# Mutations in a nanobody against an ArsR family protein

A methionine on a helix, set beside an arginine and a glutamate, gave this site a hydrophobic patch with a charged rim. The target was an ArsR family bacterial regulatory protein from Maritimibacter, and the binder was a nanobody. All structures were computed, so every effect on binding is a prediction and not a measurement.

Target sequence: MTAPDNRTLDLFEALGHPLRLRMVEMMAAVDDLACTTLEAELPIAKSTISYHVKILSQAGLIDVRRDGRWFNYRLRRDVLKDQLTDFAASLDQPRAASDARYSPAGAAGKRAG

Starting nanobody: QVQLQESGGGLVQAGGSLRLSCAASGNISKDALLGWYRQAPGKEREFVASINGDGSTDYADSVKGRFTISRDNAKNTVYLQMNSLKPEDTAVYYCAVGFGLYGRRERQYPYWGQGTQVTVSS

In silico complex, binder last:
């Protein structure tokens, strides 16, 4: 079994927090997100917002631009999409016959998201 | 800042038509998921329609065939053309901006307008 590389771990660690995931979701809908929008919508202190923004920035998932005394955030969509695509591709296997030693998980027609 | 303003609501007789518009601030992503929701008095807000950045649309069963969502990225505007209106379409209509290729959950839409009233009389 191959362990994931450090970039993959950094990605999932950065997104694996409810506030950071929500911040990414808010950034995903816009080209640039003003810091005052995060402050207005999230019930947390400015210093806590700055802490989580720094984690996202250090993971390479967002750009931070200073505009006077204010900050604007931009999701690096292509970086995030490329990393997720690369991880998903790392799971691909050559086509093979099903192995009867494994039971199908949940044969009822649940849809994967 | 993301700001959304609906317009085009009003009073209309059953069978009539209205066109709702929602003007968004200039920072809306071309890839954004744009949606319309509605809320009748005493009811939960419900999904009406969505359009994604690729132009793919989704409609609630109750409006399919009668309503058409469209977007004009140059004007940062989303539209809802409502034809063959029924009294049960009476509600406050909200536009919303979110993320994803599709989806009807309000969590997908971080940004909401103030709403515009649509009243359909029989």
């Amino acid at each position: 079994m191959t362990a994931p590389d450090n970039r993959t771990l950094d990605l999932f660690e950065a997104l694996g927090h409810p506030l950071r995931l929500r911040m990414v979701e808010m950034m995903a809908a816009v080209d640039d997100l003003a810091c005052t929008t995060l402050e207005a919508e999230l019930p947390i202190a400015k210093s806590t917002i700055s802490y989580h923004v720094k984690i996202l920035s250090q993971a390479g998932l967002i750009d931070v631009r200073r505009d006077g005394r204010w900050f604007n955030y931009r999701l690096r969509r292509d970086v995030l999409k490329d990393q997720l695509t690369d991880f998903a591709a790392s799971l691909d296997q050559p086509r093979a016959a099903s192995d009867a030693r494994y039971s199908p998980a949940g044969a009822a027609g649940k849809r994967a998201g | 800042q993301v700001q959304l303003q609906e317009s085009g609501g009003g009073l209309v007789q059953a069978g009539g038509s209205l066109r709702l518009s929602c003007a968004a601030s200039g920072n809306i992503s071309k890839d954004a998921l744009l949606g319309w929701y509605r809320q009748a008095p005493g009811k939960e807000r419900e999904f009406v329609a969505s359009i994604n950045g690729d132009g793919s649309t989704d409609y609630a069963d109750s409006v399919k065939g009668r309503f058409t969502i469209s977007r004009d990225n140059a004007k940062n505007t989303v539209y809802l053309q409502m034809n063959s209106l029924k009294p049960e379409d009476t509600a406050v209509y909200y536009c919303a901006v979110g993320f994803g290729l599709y989806g009807r959950r309000e969590r997908q839409y971080p940004y909401w307008g103030q709403g515009t009233q649509v009243t359909v009389s029989s």

Numbering is sequential along each chain, and residues belong to the binder unless assigned to the target. Initially, CDR1 lay along target residues A29 to D32, where a helix runs into a loop, while CDR3 covered the helix around target M26.

## Trial 1: F99→L, R107→L, P110→L

In the starting CDR3, F99 rested against target E25 and A28, and P110 against target M26. R107 formed a salt bridge with target E25 and a backbone hydrogen bond to target R22. With leucine at all three positions, predicted affinity fell, and the starting design remained the running best. The variant had no reliable placement, possibly because leucine could replace neither the aromatic ring nor the charge.

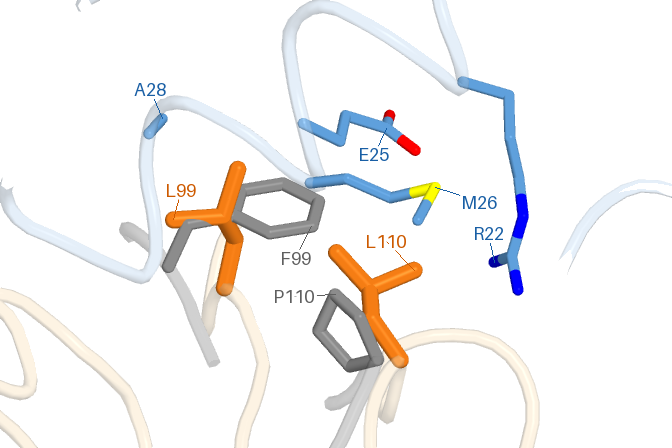
P110→L and F99→L near target R22, E25, M26 and A28, with old side chains gray, new ones orange and target residues blue. Here and below, any dashes link polar atoms that lie close in one sampled model; only those that persist from model to model count as bonds in the text.

## Trial 2: G26→T, N27→R, Y111→W

In CDR1, G26 had no stable contact, while N27 touched target V30 and hydrogen-bonded to the backbone of target D31 and D32. In CDR3, Y111 lay against target M26, A29 and V30. Predicted affinity rose, and all three mutations were carried forward in a new running best.

W111 kept the tyrosine's packing and hydrogen bond with target M26 but traded its other contacts for target L33, T37 and E41. T26 now covered target V30, and R27 lay against target D31, preserving that backbone bond. Elsewhere, the Q1 backbone bonded to target T37, A32 met target A29, and F99 left target A28. The larger indole probably helped by spanning more of the site, although its effect was not isolated.

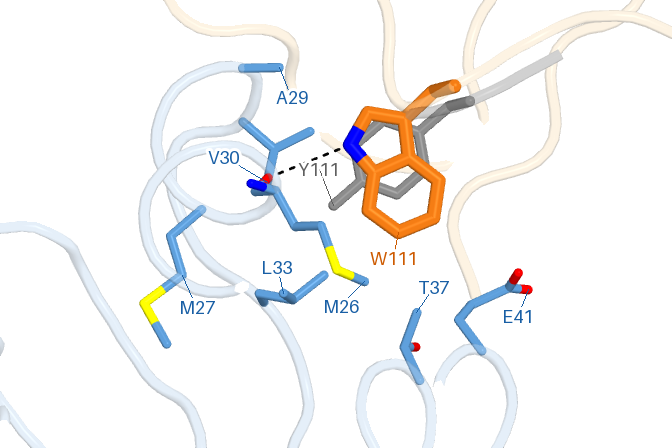
Y111→W among target M26, V30, L33, T37 and E41.

## Trial 3: S29→D, D31→E, P110→S

S29 shared a backbone hydrogen bond with target A29 and touched target V30. Binder D31 grazed target R77, and P110 sat on target M26. Predicted affinity fell sharply below that of the running best, and no dependable pose emerged. An added carboxylate near target D31 may have been repelled.

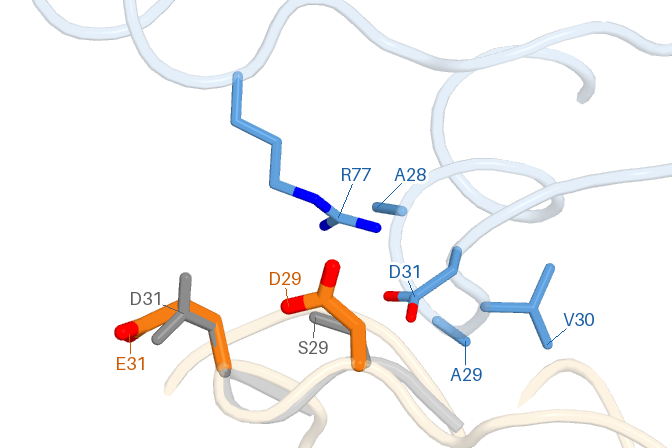
S29→D and D31→E overlaid on the earlier pose, near target A29, V30, D31 and R77.

## Trial 4: R27→K, S29→T, P110→Y

R27 and S29 paired with the backbone of target D31 and A29, respectively, and P110 touched target M26. Replacing them left predicted affinity essentially unchanged, so the running best was retained.

K27 and T29 kept both backbone bonds. T29 also reached target A28, D31 and R77, and binder D31 formed a salt bridge with target R77. Y110 lay across target R22, E25 and M26, hydrogen-bonding to the glutamate. However, R107 lost its bonds to target R22 and E25, and W111 lost its bond to target M26, so gains and losses may have cancelled.

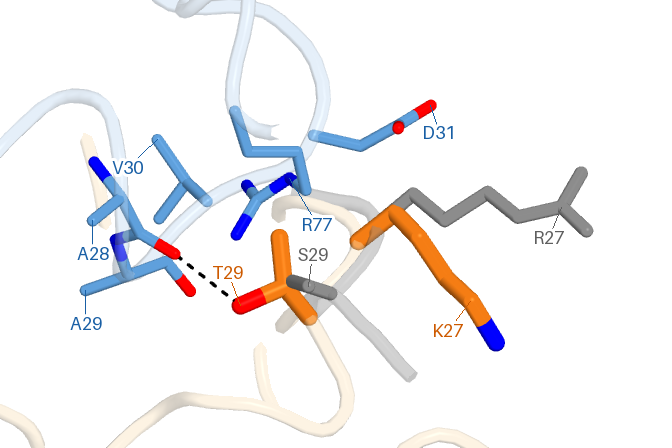
S29→T and R27→K beside target A28, A29, V30, D31 and R77.

## Trial 5: T26→G, F99→L, W111→Y

T26 covered target V30, F99 met target E25, and W111 spanned target M26, L33, T37 and E41. The mutations brought a large fall in predicted affinity. The binder could not be placed with confidence, plausibly because three packing side chains had been shrunk or removed at once.

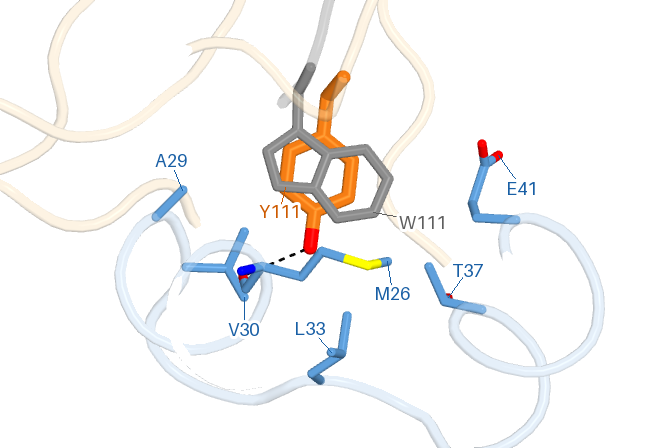
W111→Y with target M26, L33, T37 and E41.

## Trial 6: S29→Q, F99→N, P110→D

The original residues leaned on target V30, E25 and M26, respectively. Predicted affinity fell steeply, with no well-defined complex. Asparagine and aspartate were probably poor substitutes for the two nonpolar rings, and D110 would have brought negative charge near target E25.

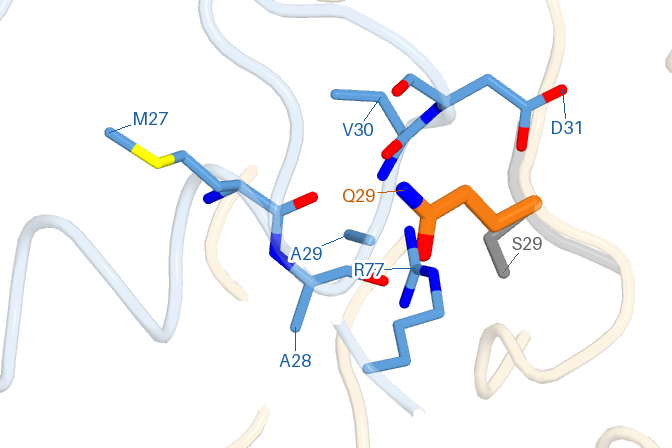
S29→Q superimposed on the earlier pose, beside target A29, V30, D31 and R77.

## Trial 7: R27→N, L101→F, W111→Y

R27 lay along target D31 and W111 reached from target M26 to E41, whereas L101 in CDR3 had no consistent partner. Relative to the running best, predicted affinity fell a long way, and the pose became uncertain. N27 and Y111 had both made contacts in the starting design, so neither was incompatible with the site. Losing the indole's reach and the arginine's charge may have mattered, but F101 could also have contributed.

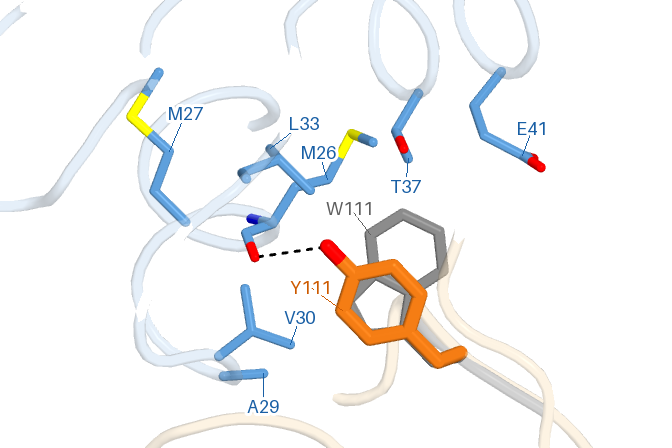
W111→Y against target M26, A29, V30, L33, T37 and E41.

## Trial 8: R27→N, A32→V, R107→Y

R27 contacted target D31, A32 in CDR1 sat against target A29, and R107 bonded to target R22 and E25. Predicted affinity fell heavily. No trustworthy contacts were available, but removing two positive charges may have weakened attraction to this largely acidic site, and valine may have crowded target A29.

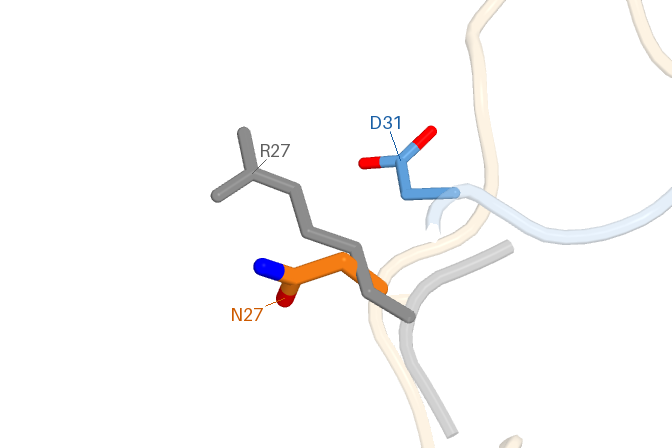
R27→N laid onto the earlier pose, next to target D31.

## Trial 9: R27→F, D31→T, A32→I

Within CDR1, R27 met target D31, binder D31 brushed target R77, and A32 touched target A29. Predicted affinity fell far below that of the running best, leaving no credible pose. Phenylalanine offered no charge to complement the target aspartate, and isoleucine was perhaps too bulky for the alanine's place.

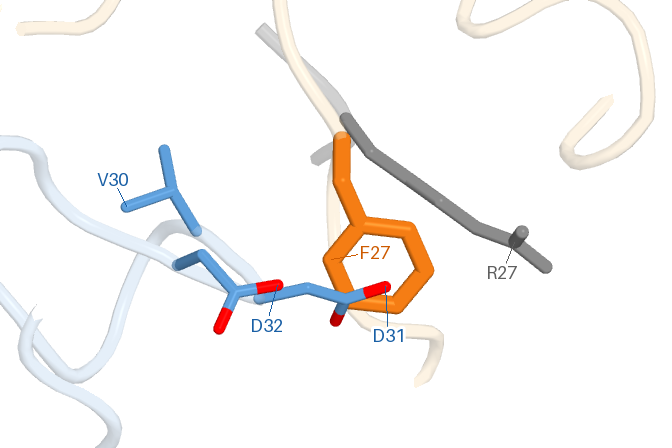
R27→F overlaid on the earlier pose, with target V30, D31 and D32.

## Trial 10: R27→F, A32→L, G98→N

R27 rested on target D31 and A32 on target A29, which G98 of CDR3 only skimmed. A large fall in predicted affinity followed. The binding geometry was unresolved, but enlarging two small residues beside target A29 could have held the binder away from the helix.

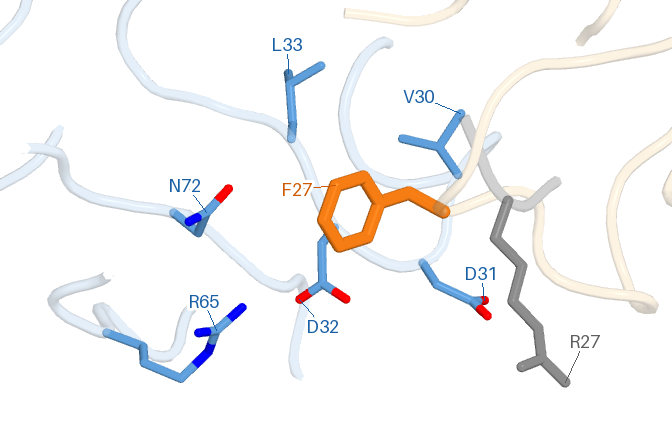
R27→F placed on the earlier pose, near target V30, D31, D32, L33, R65 and N72.

## Trial 11: V97→A, F99→H, R107→N

In CDR3, V97 touched target A29, F99 lay on target E25, and R107 bonded to target R22 and E25. Predicted affinity fell, and the mutations were not kept.

H99 still met target E25, and V2 gained contact with target V30. However, A97 and N107 made only glancing contact with their predecessors' partners. The shorter side chains seem to have thinned the interface without adequate compensation.

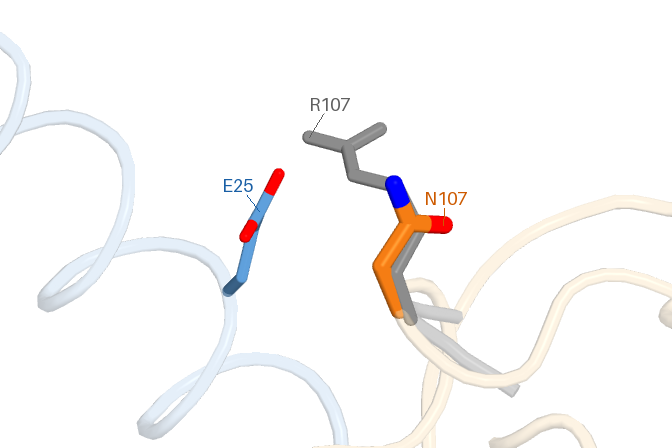
R107→N beside target E25.

## Trial 12: I28→L, S29→P, G98→D

I28 in CDR1 lightly touched target A29, V30 and D31. S29 bonded to the backbone of target A29, a residue that G98 just reached. Predicted affinity fell sharply, and no convincing pose was found. Proline lacks an amide hydrogen and restricts the backbone, so it may have disrupted the pairing of CDR1 with the target.

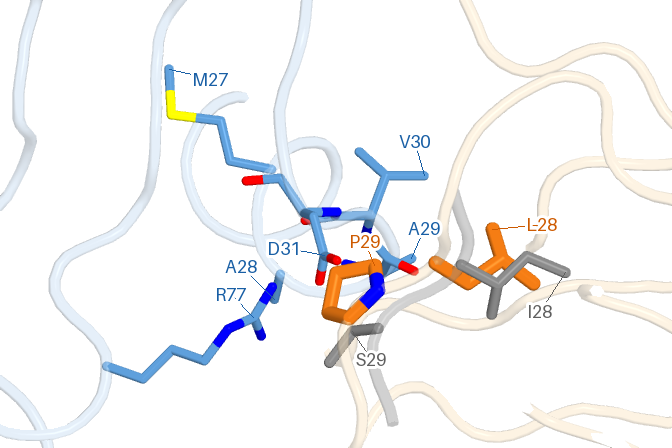
S29→P and I28→L superimposed on the earlier pose, near target A29, V30, D31 and R77.

## Trial 13: T26→G, R107→A, W111→Y

T26 contacted target V30, R107 paired with target E25, and W111 covered the surface from target M26 to E41. With all three made smaller, predicted affinity fell greatly and the placement was unreliable. Trial 5 shared both reversions, suggesting that T26, W111 or both supported the interface.

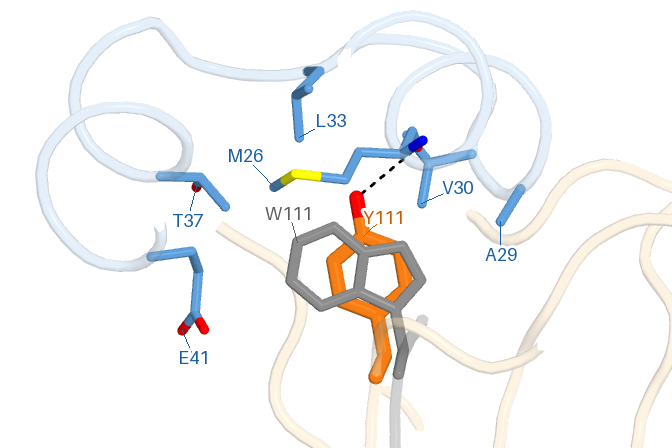
W111→Y near target M26, V30, L33, T37 and E41.

## Trial 14: R27→N, S29→V, W111→D

R27 and S29 held the backbone of target D31 and A29, while W111 lay over target M26, L33, T37 and E41. The fall in predicted affinity was large, and the complex had no clear arrangement. Aspartate would probably have left the hydrophobic patch uncovered while repelling target E41.

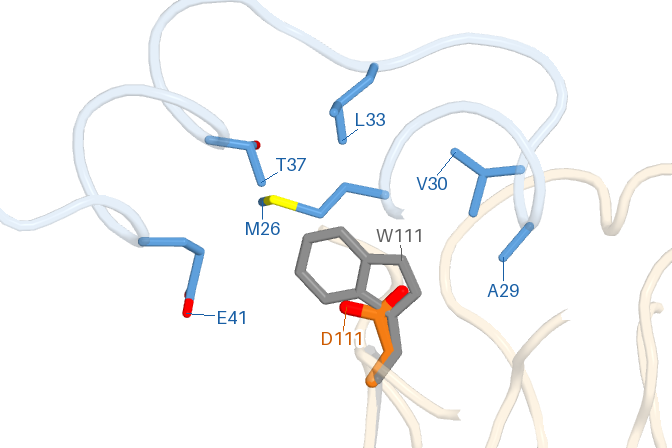
W111→D laid onto the earlier pose, among target M26, L33, T37 and E41.

## Trial 15: S29→N, R107→A, P110→N

S29 engaged target A29 and V30, R107 bonded to target R22 and E25, and P110 rested on target M26. Predicted affinity rose, and this variant replaced the trial 2 design as the running best.

N29 kept the serine's contacts and added hydrogen bonds to target D31 and R77, while binder D31 gained a salt bridge to target R77. A107 had no lasting contact, but N110 hydrogen-bonded to target R22 and still touched target M26. F99 regained target A28, and W111 gained target V30 while losing its hydrogen bond to target M26. Asparagine both donates and accepts hydrogen bonds, which suits a position between an aspartate and an arginine. Together, the new contacts apparently outweighed the lost R107 salt bridge.

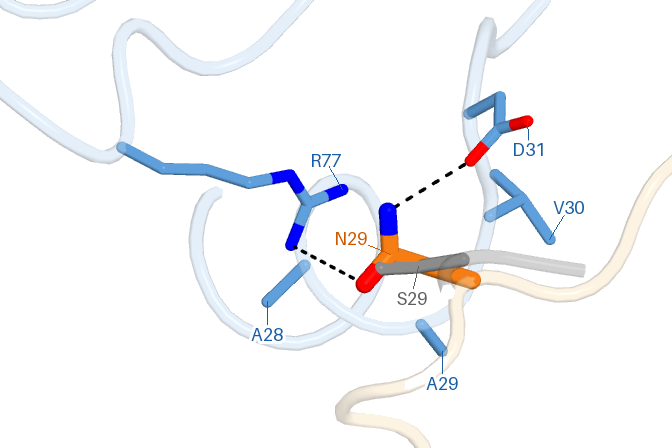
S29→N with target A28, A29, V30, D31 and R77.

## Trial 16: R27→F, N29→Y, N110→W

R27 lay against target D31, N29 bridged target D31 and R77, and N110 bonded to target R22. Against the new running best, predicted affinity fell steeply. No pose was well supported, and the three aromatic side chains probably could not reproduce the polar interactions of the residues they replaced.

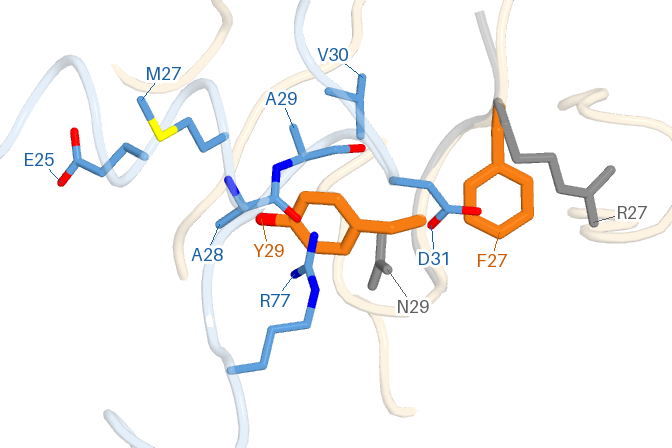
N29→Y and R27→F overlaid on the earlier pose, near target A29, V30, D31 and R77.

## Trial 17: N29→G, F99→V, N110→H

N29 bonded to target A29, D31 and R77, F99 covered target E25 and A28, and N110 met target R22 and M26. Predicted affinity fell by a wide margin, and the binder's position was uncertain. Glycine could make no side-chain bonds, and valine probably covered less of the helix than phenylalanine.

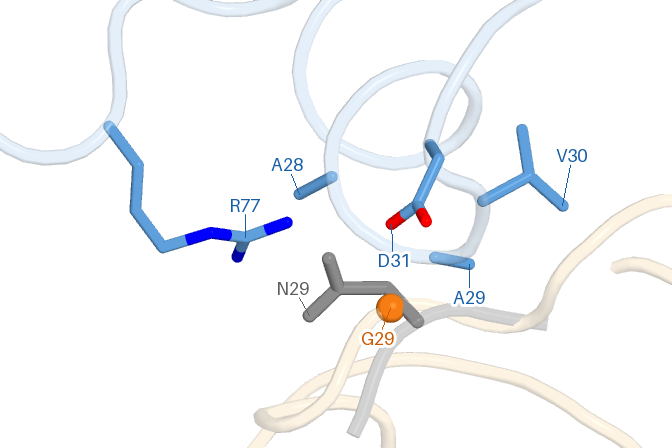
N29→G beside target A29, V30, D31 and R77.

## The resulting design

The trial 15 design was the best overall, carrying G26→T, N27→R, S29→N, R107→A, P110→N and Y111→W. Its predicted affinity had risen far above that of the start, although confidence in the modelled interface was only moderate.

Final nanobody: QVQLQESGGGLVQAGGSLRLSCAASTRINKDALLGWYRQAPGKEREFVASINGDGSTDYADSVKGRFTISRDNAKNTVYLQMNSLKPEDTAVYYCAVGFGLYGRREAQYNWWGQGTQVTVSS

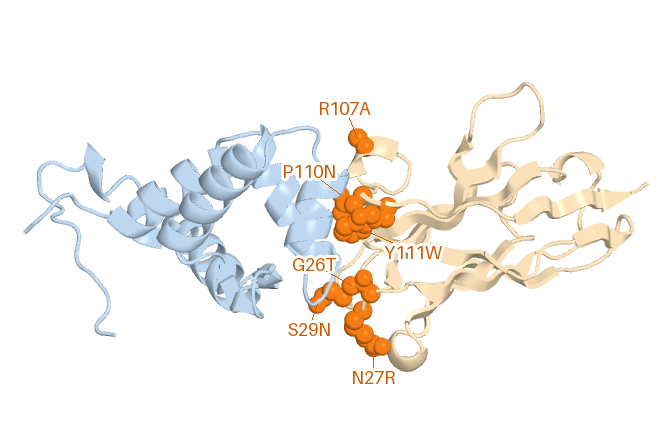
The whole final complex, with the target pale blue, the binder pale orange and side chains that differ from the start as orange spheres.

## What the predictions favored

Because mutations always came in groups, preferences at single positions are inferences. In CDR3, the predictions favored tryptophan at 111, covering target M26, V30, L33 and T37 and hydrogen-bonding to target E41. They also favored phenylalanine at 99, against target E25 and A28. Asparagine at 110 served target R22 and M26, with proline and tyrosine also accommodated, and the salt bridge from 107 was dispensable when other polar contacts were gained.

In CDR1, the predictions favored backbone pairing with target A29 and D31, supported by threonine at 26 against target V30 and a positive side chain at 27. Asparagine at 29 and aspartate at 31 engaged target R77, and serine or threonine also fitted at 29.

Predicted affinity fell in every combination that replaced F99 or W111, removed the charge at 27, enlarged A32 or G98 beside target A29, or put anything other than a small, neutral, hydrogen-bonding side chain at 29. On these predictions, those are the mutations to avoid.